# Swapping side chains in a nanobody against a YozE SAM-like protein

The target is a YozE SAM-like domain-containing protein from Streptomyces.

Target sequence: MNDTADFTRWLKSHTDELNRLGSFARAVANDPHWPAAATVETYREYLEGRGAAPEVIDTLRQAWNEFQHQPHSH

Starting nanobody, numbered sequentially rather than by an antibody scheme: ELQLVESGGGLVQAGGSLTVSCAASGFIDIGDELHWSRQAPGKERELVATIAPDDGTNYADTVKGRFTISRDNAKNTLYLQMNSLKPEDTAMYYCARWNIFRGGDLYWGQGTQVTVSG

Co-folded model of the target and the binder:
């Protein structure tokens, strides 16, 4: 299993950023119930089940897209 | 409903200190991340400091070592202590709340003006 592909691990590497991604990362780091290594659909279902607003779901989608493209940081 | 009102701004000389405050008129949730942002004339609003529910703090590089964010949950008040102020810190200062599970609860008041002369 490739730990470098873990979305949650990748997200937590952004916890000192002063932007939307950073805020999302810190919220995830502070949530003891955040699902373990899973698909974006599992994360979306979790957030929606907790009553997350559409803006939060959009933030998840944008973060997932950035995670999927992280090899482009040449 | 949560409302956030900034105060404490003013005119201060370079090298001086000032504390700005943000009073909440409602309950600040344990899950809230609280922010200070600023906007100087002709520039985009920039995030200056954050404080997470576990009291973890983050600062913009331009203010590290000079600014301190804090909160008093008993008073529902967020603070930004600004030391060693520079003319470049001149801006309208805004507080905000962000919560992953409540997305749309960001409230921005009219801000409080900090002007650093010298």
């Amino acid at each position: 299993m490739n730990d470098t592909a873990d979305f949650t691990r990748w997200l937590k590497s952004h916890t000192d950023e002063l932007n939307r991604l950073g805020s999302f990362a810190r919220a995830v780091a502070n949530d003891p119930h955040w699902p373990a290594a899973a698909t974006v659909e599992t994360y979306r279902e979790y957030l929606e089940g907790r009553g997350a607003a559409p803006e939060v779901i959009d933030t998840l989608r944008q973060a997932w897209n950035e995670f999927q493209h992280q090899p482009h940081s040449h | 409903e949560l409302q956030l009102v900034e105060s404490g701004g003013g005119l201060v000389q370079a090298g001086g200190s000032l504390t700005v405050s943000c009073a909440a008129s409602g309950f600040i949730d344990i899950g809230d991340e609280l922010h200070w942002s600023r906007q100087a004339p002709g520039k985009e609003r920039e995030l200056v400091a954050t404080i997470a529910p576990d009291d973890g703090t983050n600062y913009a590089d331009t203010v590290k070592g000079r600014f301190t964010i804090s909160r008093d949950n008993a008073k529902n008040t967020l603070y930004l202590q600004m030391n060693s102020l520079k003319p470049e810190d001149t801006a309208m200062y805004y507080c905000a709340r962000w919560n992953i599970f409540r997305g749309g609860d960001l409230y921005w008041g009219q801000g409080t003006q900090v002007t650093v002369s010298g």

All structures and binding effects described here come from computation, not measurement.

## 1. N58T

After N58T, the binder is predicted to hold the target about as tightly as the starting design, which remains the baseline. In CDR2, asparagine only grazes target T15, D16, L18 and R26. Threonine rests against D16 and L18, and the backbone of binder G104 gains a hydrogen bond to target E55, with no net benefit.

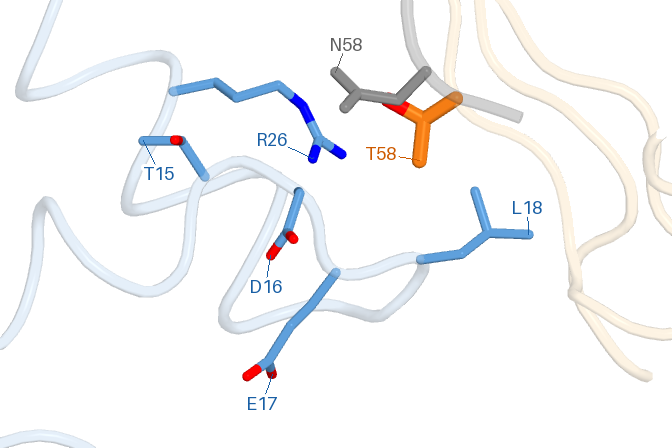
N58T beside target T15, D16, L18 and R26, with the old side chain gray, the new one orange and target residues blue. The close-ups each come from a single predicted structure, whose polar contacts are dashed; only those that persist from model to model count as bonds in the text.

## 2. T50R

The mutant carrying T50R underperforms the baseline in predicted binding. The small CDR2 threonine lies against target L18, whereas the arginine mutant cannot be placed reliably. A long, charged side chain probably fits poorly beside that leucine, and threonine stays.

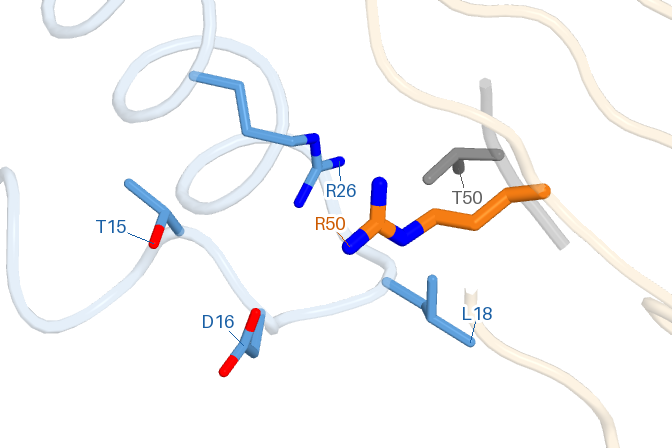
T50R with target T15, D16, L18 and R26.

## 3. I100M

With I100M, the binder is expected to grip the target better, and this becomes the baseline. The CDR3 isoleucine meets a hydrophobic patch of target F24, A27, L47 and V56. Methionine trades V56 for V28 and keeps the rest, suggesting that its flexible, unbranched chain follows this surface more easily.

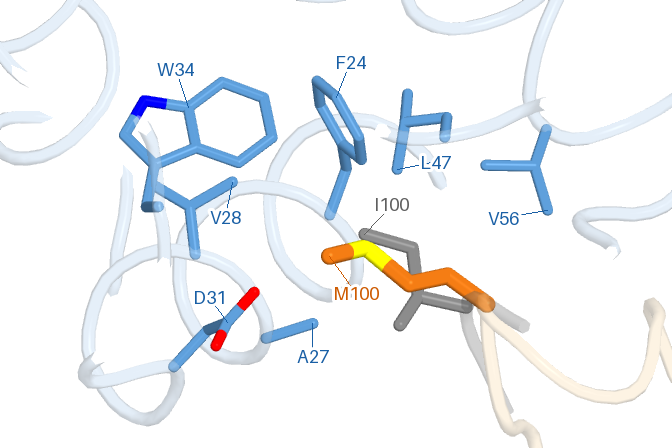
I100M among target F24, A27, V28, L47 and V56.

## 4. D54Y/N58H/Y59V/W98N

D54Y/N58H/Y59V/W98N: a far worse binder by prediction, so the baseline stands. Before the swaps, CDR3 W98 covers target S23, F24 and A27 and hydrogen-bonds to E55, while the CDR2 residues make lesser contacts with target N30, D16 and L18. Afterward, no dependable binding mode emerges. Losing the large ring is a plausible cause, though the swaps cannot be separated.

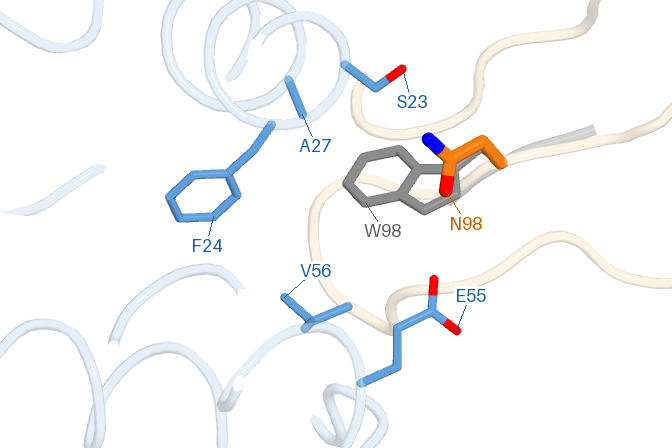
W98N laid onto the earlier design's pose, near target S23, F24, A27 and E55.

## 5. G103E

After G103E, the modelled hold on the target is about as tight as the baseline's. The CDR3 glycine brushes target A53, and glutamate only skims A53 and E55. Binder W98 loses its hydrogen bond to target E55 without evident cost. The swap is not kept.

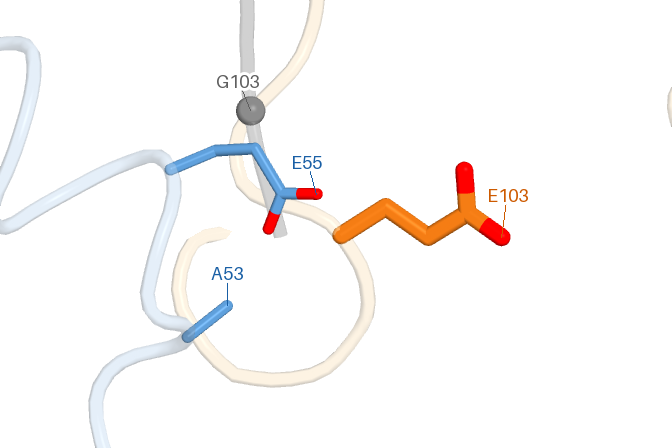
G103E near target A53 and E55, with the old binder laid onto the new pose.

## 6. D105N

The binder carrying D105N outperforms the baseline in computed binding and replaces it. Neither side chain at this CDR3 position touches the target steadily, and binder W98 loses contact with target A27, so the contacts do not explain the gain. Removing a negative charge may help indirectly.

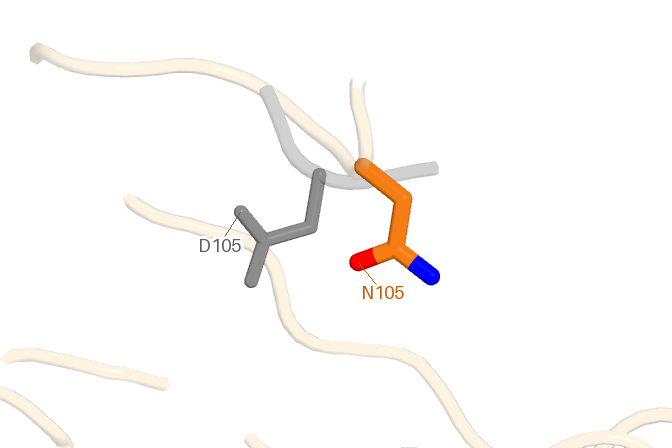
D105N, with no target residue close enough to be drawn.

## 7. N58S/Y59I/W98D/M100L

With N58S/Y59I/W98D/M100L, the predicted grip is far worse, and the swaps are dropped. In the baseline, binder W98 lies against target R20, S23 and F24, binder M100 fills the patch around target F24, V28 and L47, and the CDR2 pair lies by target D16 and L18. The mutant's placement is uncertain. Aspartate seems a poor substitute for a broad aromatic ring, but any of these swaps could contribute.

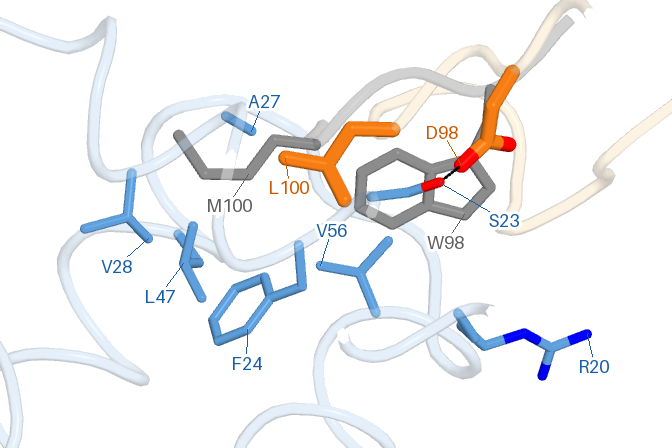
M100L and W98D with target R20, S23, F24, A27, V28 and L47.

## 8. G103D

G103D: weaker predicted binding, so the baseline is unchanged. Glycine lightly touches target A53, E55 and V56, while aspartate grazes only A53. Neighboring CDR3 contacts rearrange, and binder W98 loses its hydrogen bond to target E55. G103E loses that bond too without a penalty, so it cannot alone explain the result.

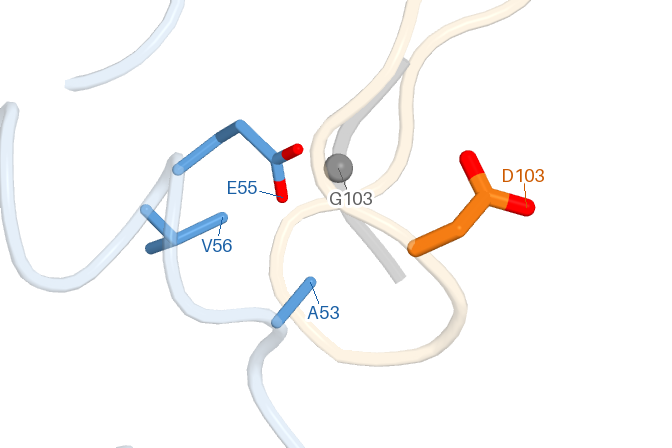
G103D beside target A53, E55 and V56.

## 9. A52F

After A52F, the binder is expected to hold on about as tightly as the baseline, which stays. The CDR2 alanine has no lasting contact, whereas phenylalanine reaches target R26 and N30. The binder shifts, bringing framework S37 and R45 onto target L18, but binder E33 leaves target S23 and binder T50 leaves L18. Gains and losses appear to cancel.

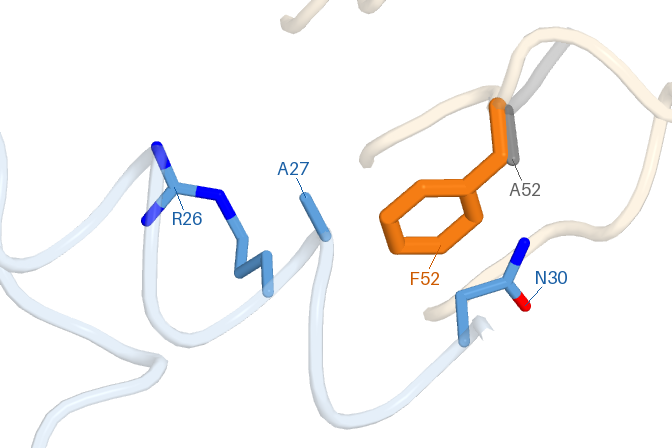
A52F near target R26, A27 and N30, with the old binder laid onto the new pose.

## 10. E33Q/W98F

The E33Q/W98F mutant falls far short of the baseline in predicted binding and is set aside. In CDR1, glutamine replaces the salt bridge to target R26 with a hydrogen bond and also bonds to the S23 backbone. In CDR3, phenylalanine keeps target S23 and F24 but loses R20 and the bond to E55, and the binder shifts. The smaller ring may be inadequate, although neither swap is tested alone.

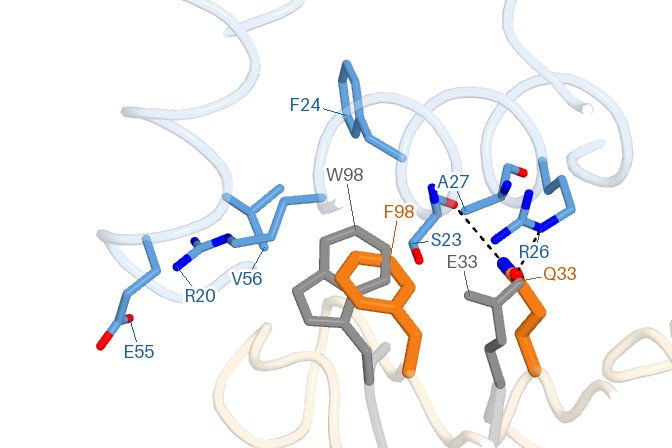
W98F and E33Q with target R20, S23, F24, R26 and E55.

## 11. D54N/D55G/N99R/R102Y

With D54N/D55G/N99R/R102Y, the modelled grip is about the same, and the baseline remains. Binder positions 54, 55 and 99 make little or no contact either way. Where arginine brushes target A53, binder Y102 leans on target R50 and forms backbone hydrogen bonds with R50 and G51. Binder M100 and F101 lose contacts, perhaps offsetting this.

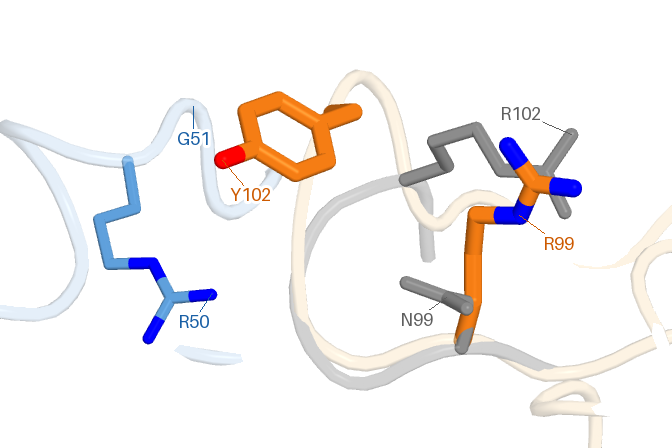
R102Y and N99R with target R50 and G51, the old binder laid onto the new pose.

## 12. A52F/L106I

A52F/L106I: a better predicted binder, and the new baseline. Neither original residue touches the target steadily. Binder F52 again meets target R26 and N30, with the same shift toward framework contacts, and CDR3 I106 now reaches target N19. Since A52F alone makes no difference, L106I appears to tip the balance, though it may need F52 to do so.

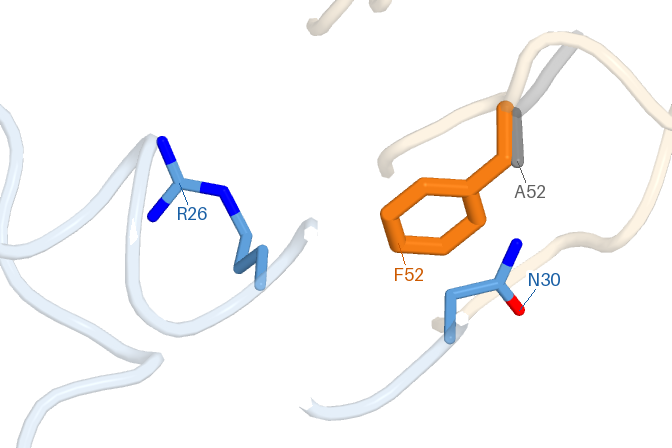
A52F beside target R26 and N30, with the old binder laid onto the new pose.

## 13. E33K/F52V

After E33K/F52V, the binder is predicted to hold on far more loosely than the baseline, and neither swap is kept. Binder E33 forms a salt bridge with target R26, and binder F52 covers R26 and N30, but the mutant has no reliable placement. Lysine may repel the arginine, and valine may be too short to replace the ring.

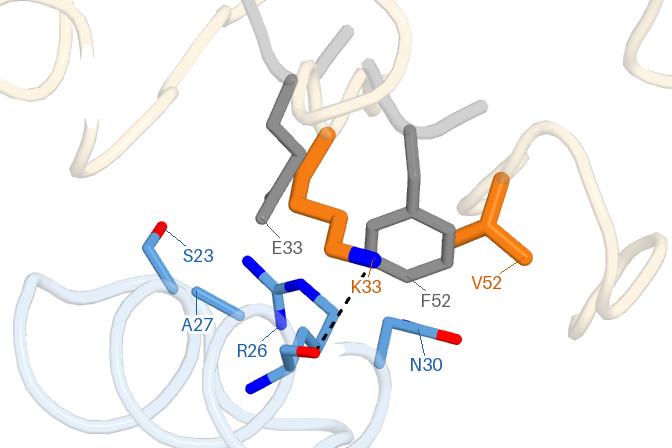
E33K and F52V with target S23, R26, A27 and N30.

## 14. E33Q/G56N/R102T/G103D

Carrying E33Q/G56N/R102T/G103D, the binder surpasses the baseline in computed binding, and all these swaps go forward. Binder Q33 exchanges the salt bridge for hydrogen bonds to target R26 and the S23 backbone. CDR2 N56 bonds to target N30, where glycine has no steady contact, while binder T102 and D103 only skim the area around target A53.

The new hydrogen bonds may help, but no swap is isolated. E33Q and G103D both appear in earlier, weaker mutants, so context seems to matter.

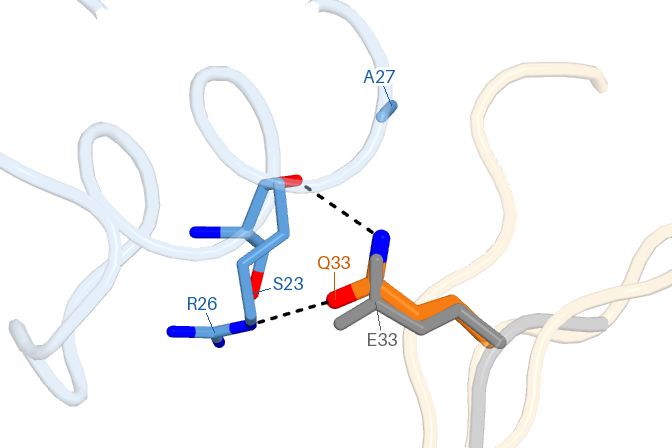
E33Q beside target S23, R26 and A27.

## 15. F101V

With F101V, the binder is expected to grip about the same, and phenylalanine stays. The CDR3 ring rests on target R50 and G51, while valine only brushes these and A53. This aromatic contact evidently adds little here.

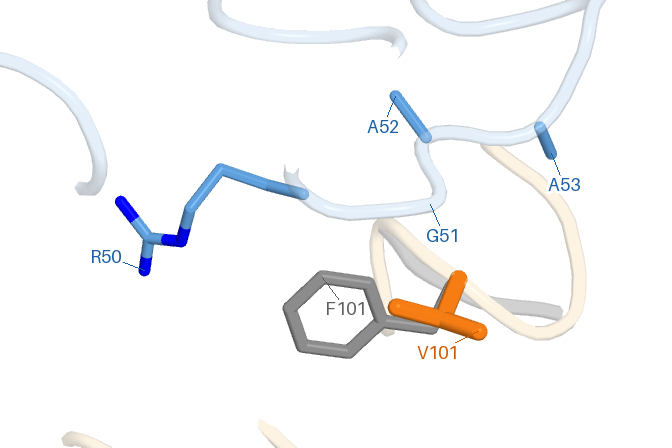
F101V near target R50, G51, A52 and A53.

## 16. W98G

W98G: a far worse binder in the prediction, so tryptophan is retained. Its ring spans target S23, F24 and A27, whereas glycine makes no stable contact. The binder shifts, its T50 losing target R26 and its I106 losing target R20. This single swap isolates position 98 and suggests that the ring anchors the surrounding interface.

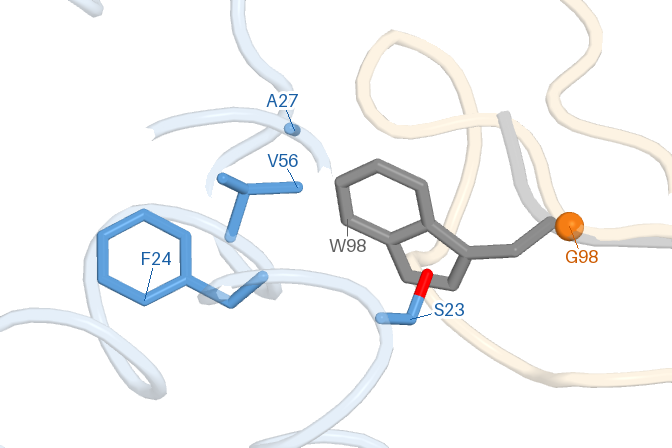
W98G with target S23, F24, A27 and V56.

## 17. D54N/D55G

After D54N/D55G, the predicted hold is about as tight as before, and the baseline stands. Aspartate and asparagine at binder position 54 both hydrogen-bond to target N30, and position 55 has no steady contact either way. These CDR2 charges seem dispensable.

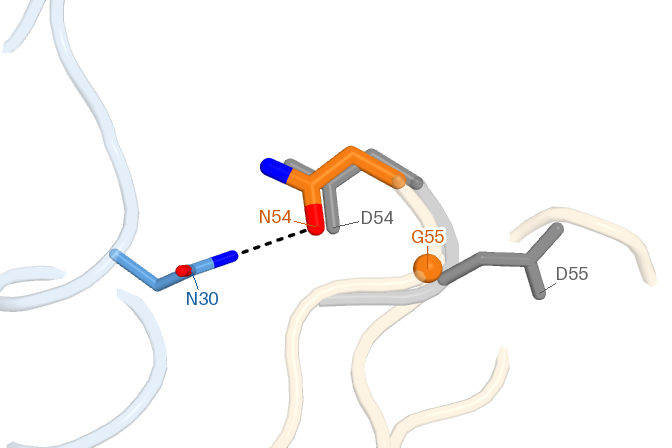
D54N and D55G with target N30.

## What this target wants from a binder

The best design carries E33Q/A52F/G56N/I100M/R102T/G103D/D105N/L106I. It is predicted to bind far better than the start, with a confidently modelled interface.

Final sequence: ELQLVESGGGLVQAGGSLTVSCAASGFIDIGDQLHWSRQAPGKERELVATIFPDDNTNYADTVKGRFTISRDNAKNTLYLQMNSLKPEDTAMYYCARWNMFTDGNIYWGQGTQVTVSG

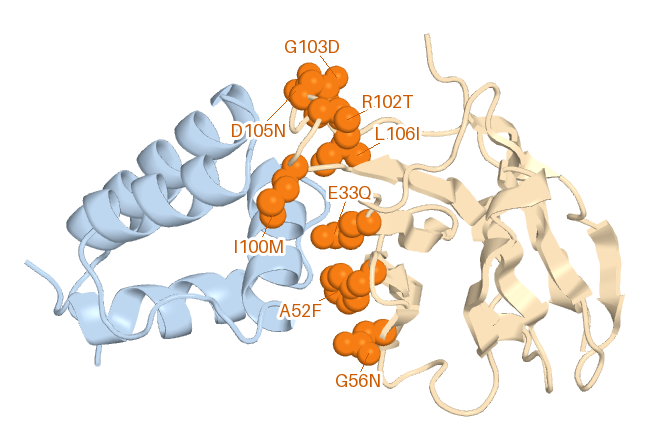
The final complex, with the target pale blue, the binder pale orange and side chains that differ from the start as orange spheres.

The predictions most clearly favor tryptophan at binder position 98, against the target helix bearing S23, F24 and A27. Every mutant replacing it fares far worse. Flexible, hydrophobic methionine is preferred to isoleucine at 100, and in the final model it touches target V56 and bonds backbone to backbone with A53.

Around target R26 and N30, the favored design combines an aromatic ring at binder position 52 with hydrogen-bonding side chains at 33, 54 and 56. Binder I106 meets target N19 and R20, while framework S37, R45, L47 and W108 surround target L18. Binder positions 55 and 101 appear tolerant.

The predictions argue against shrinking binder W98, against arginine at binder position 50 and, less directly, against lysine at 33 paired with a small residue at 52 opposite target R26.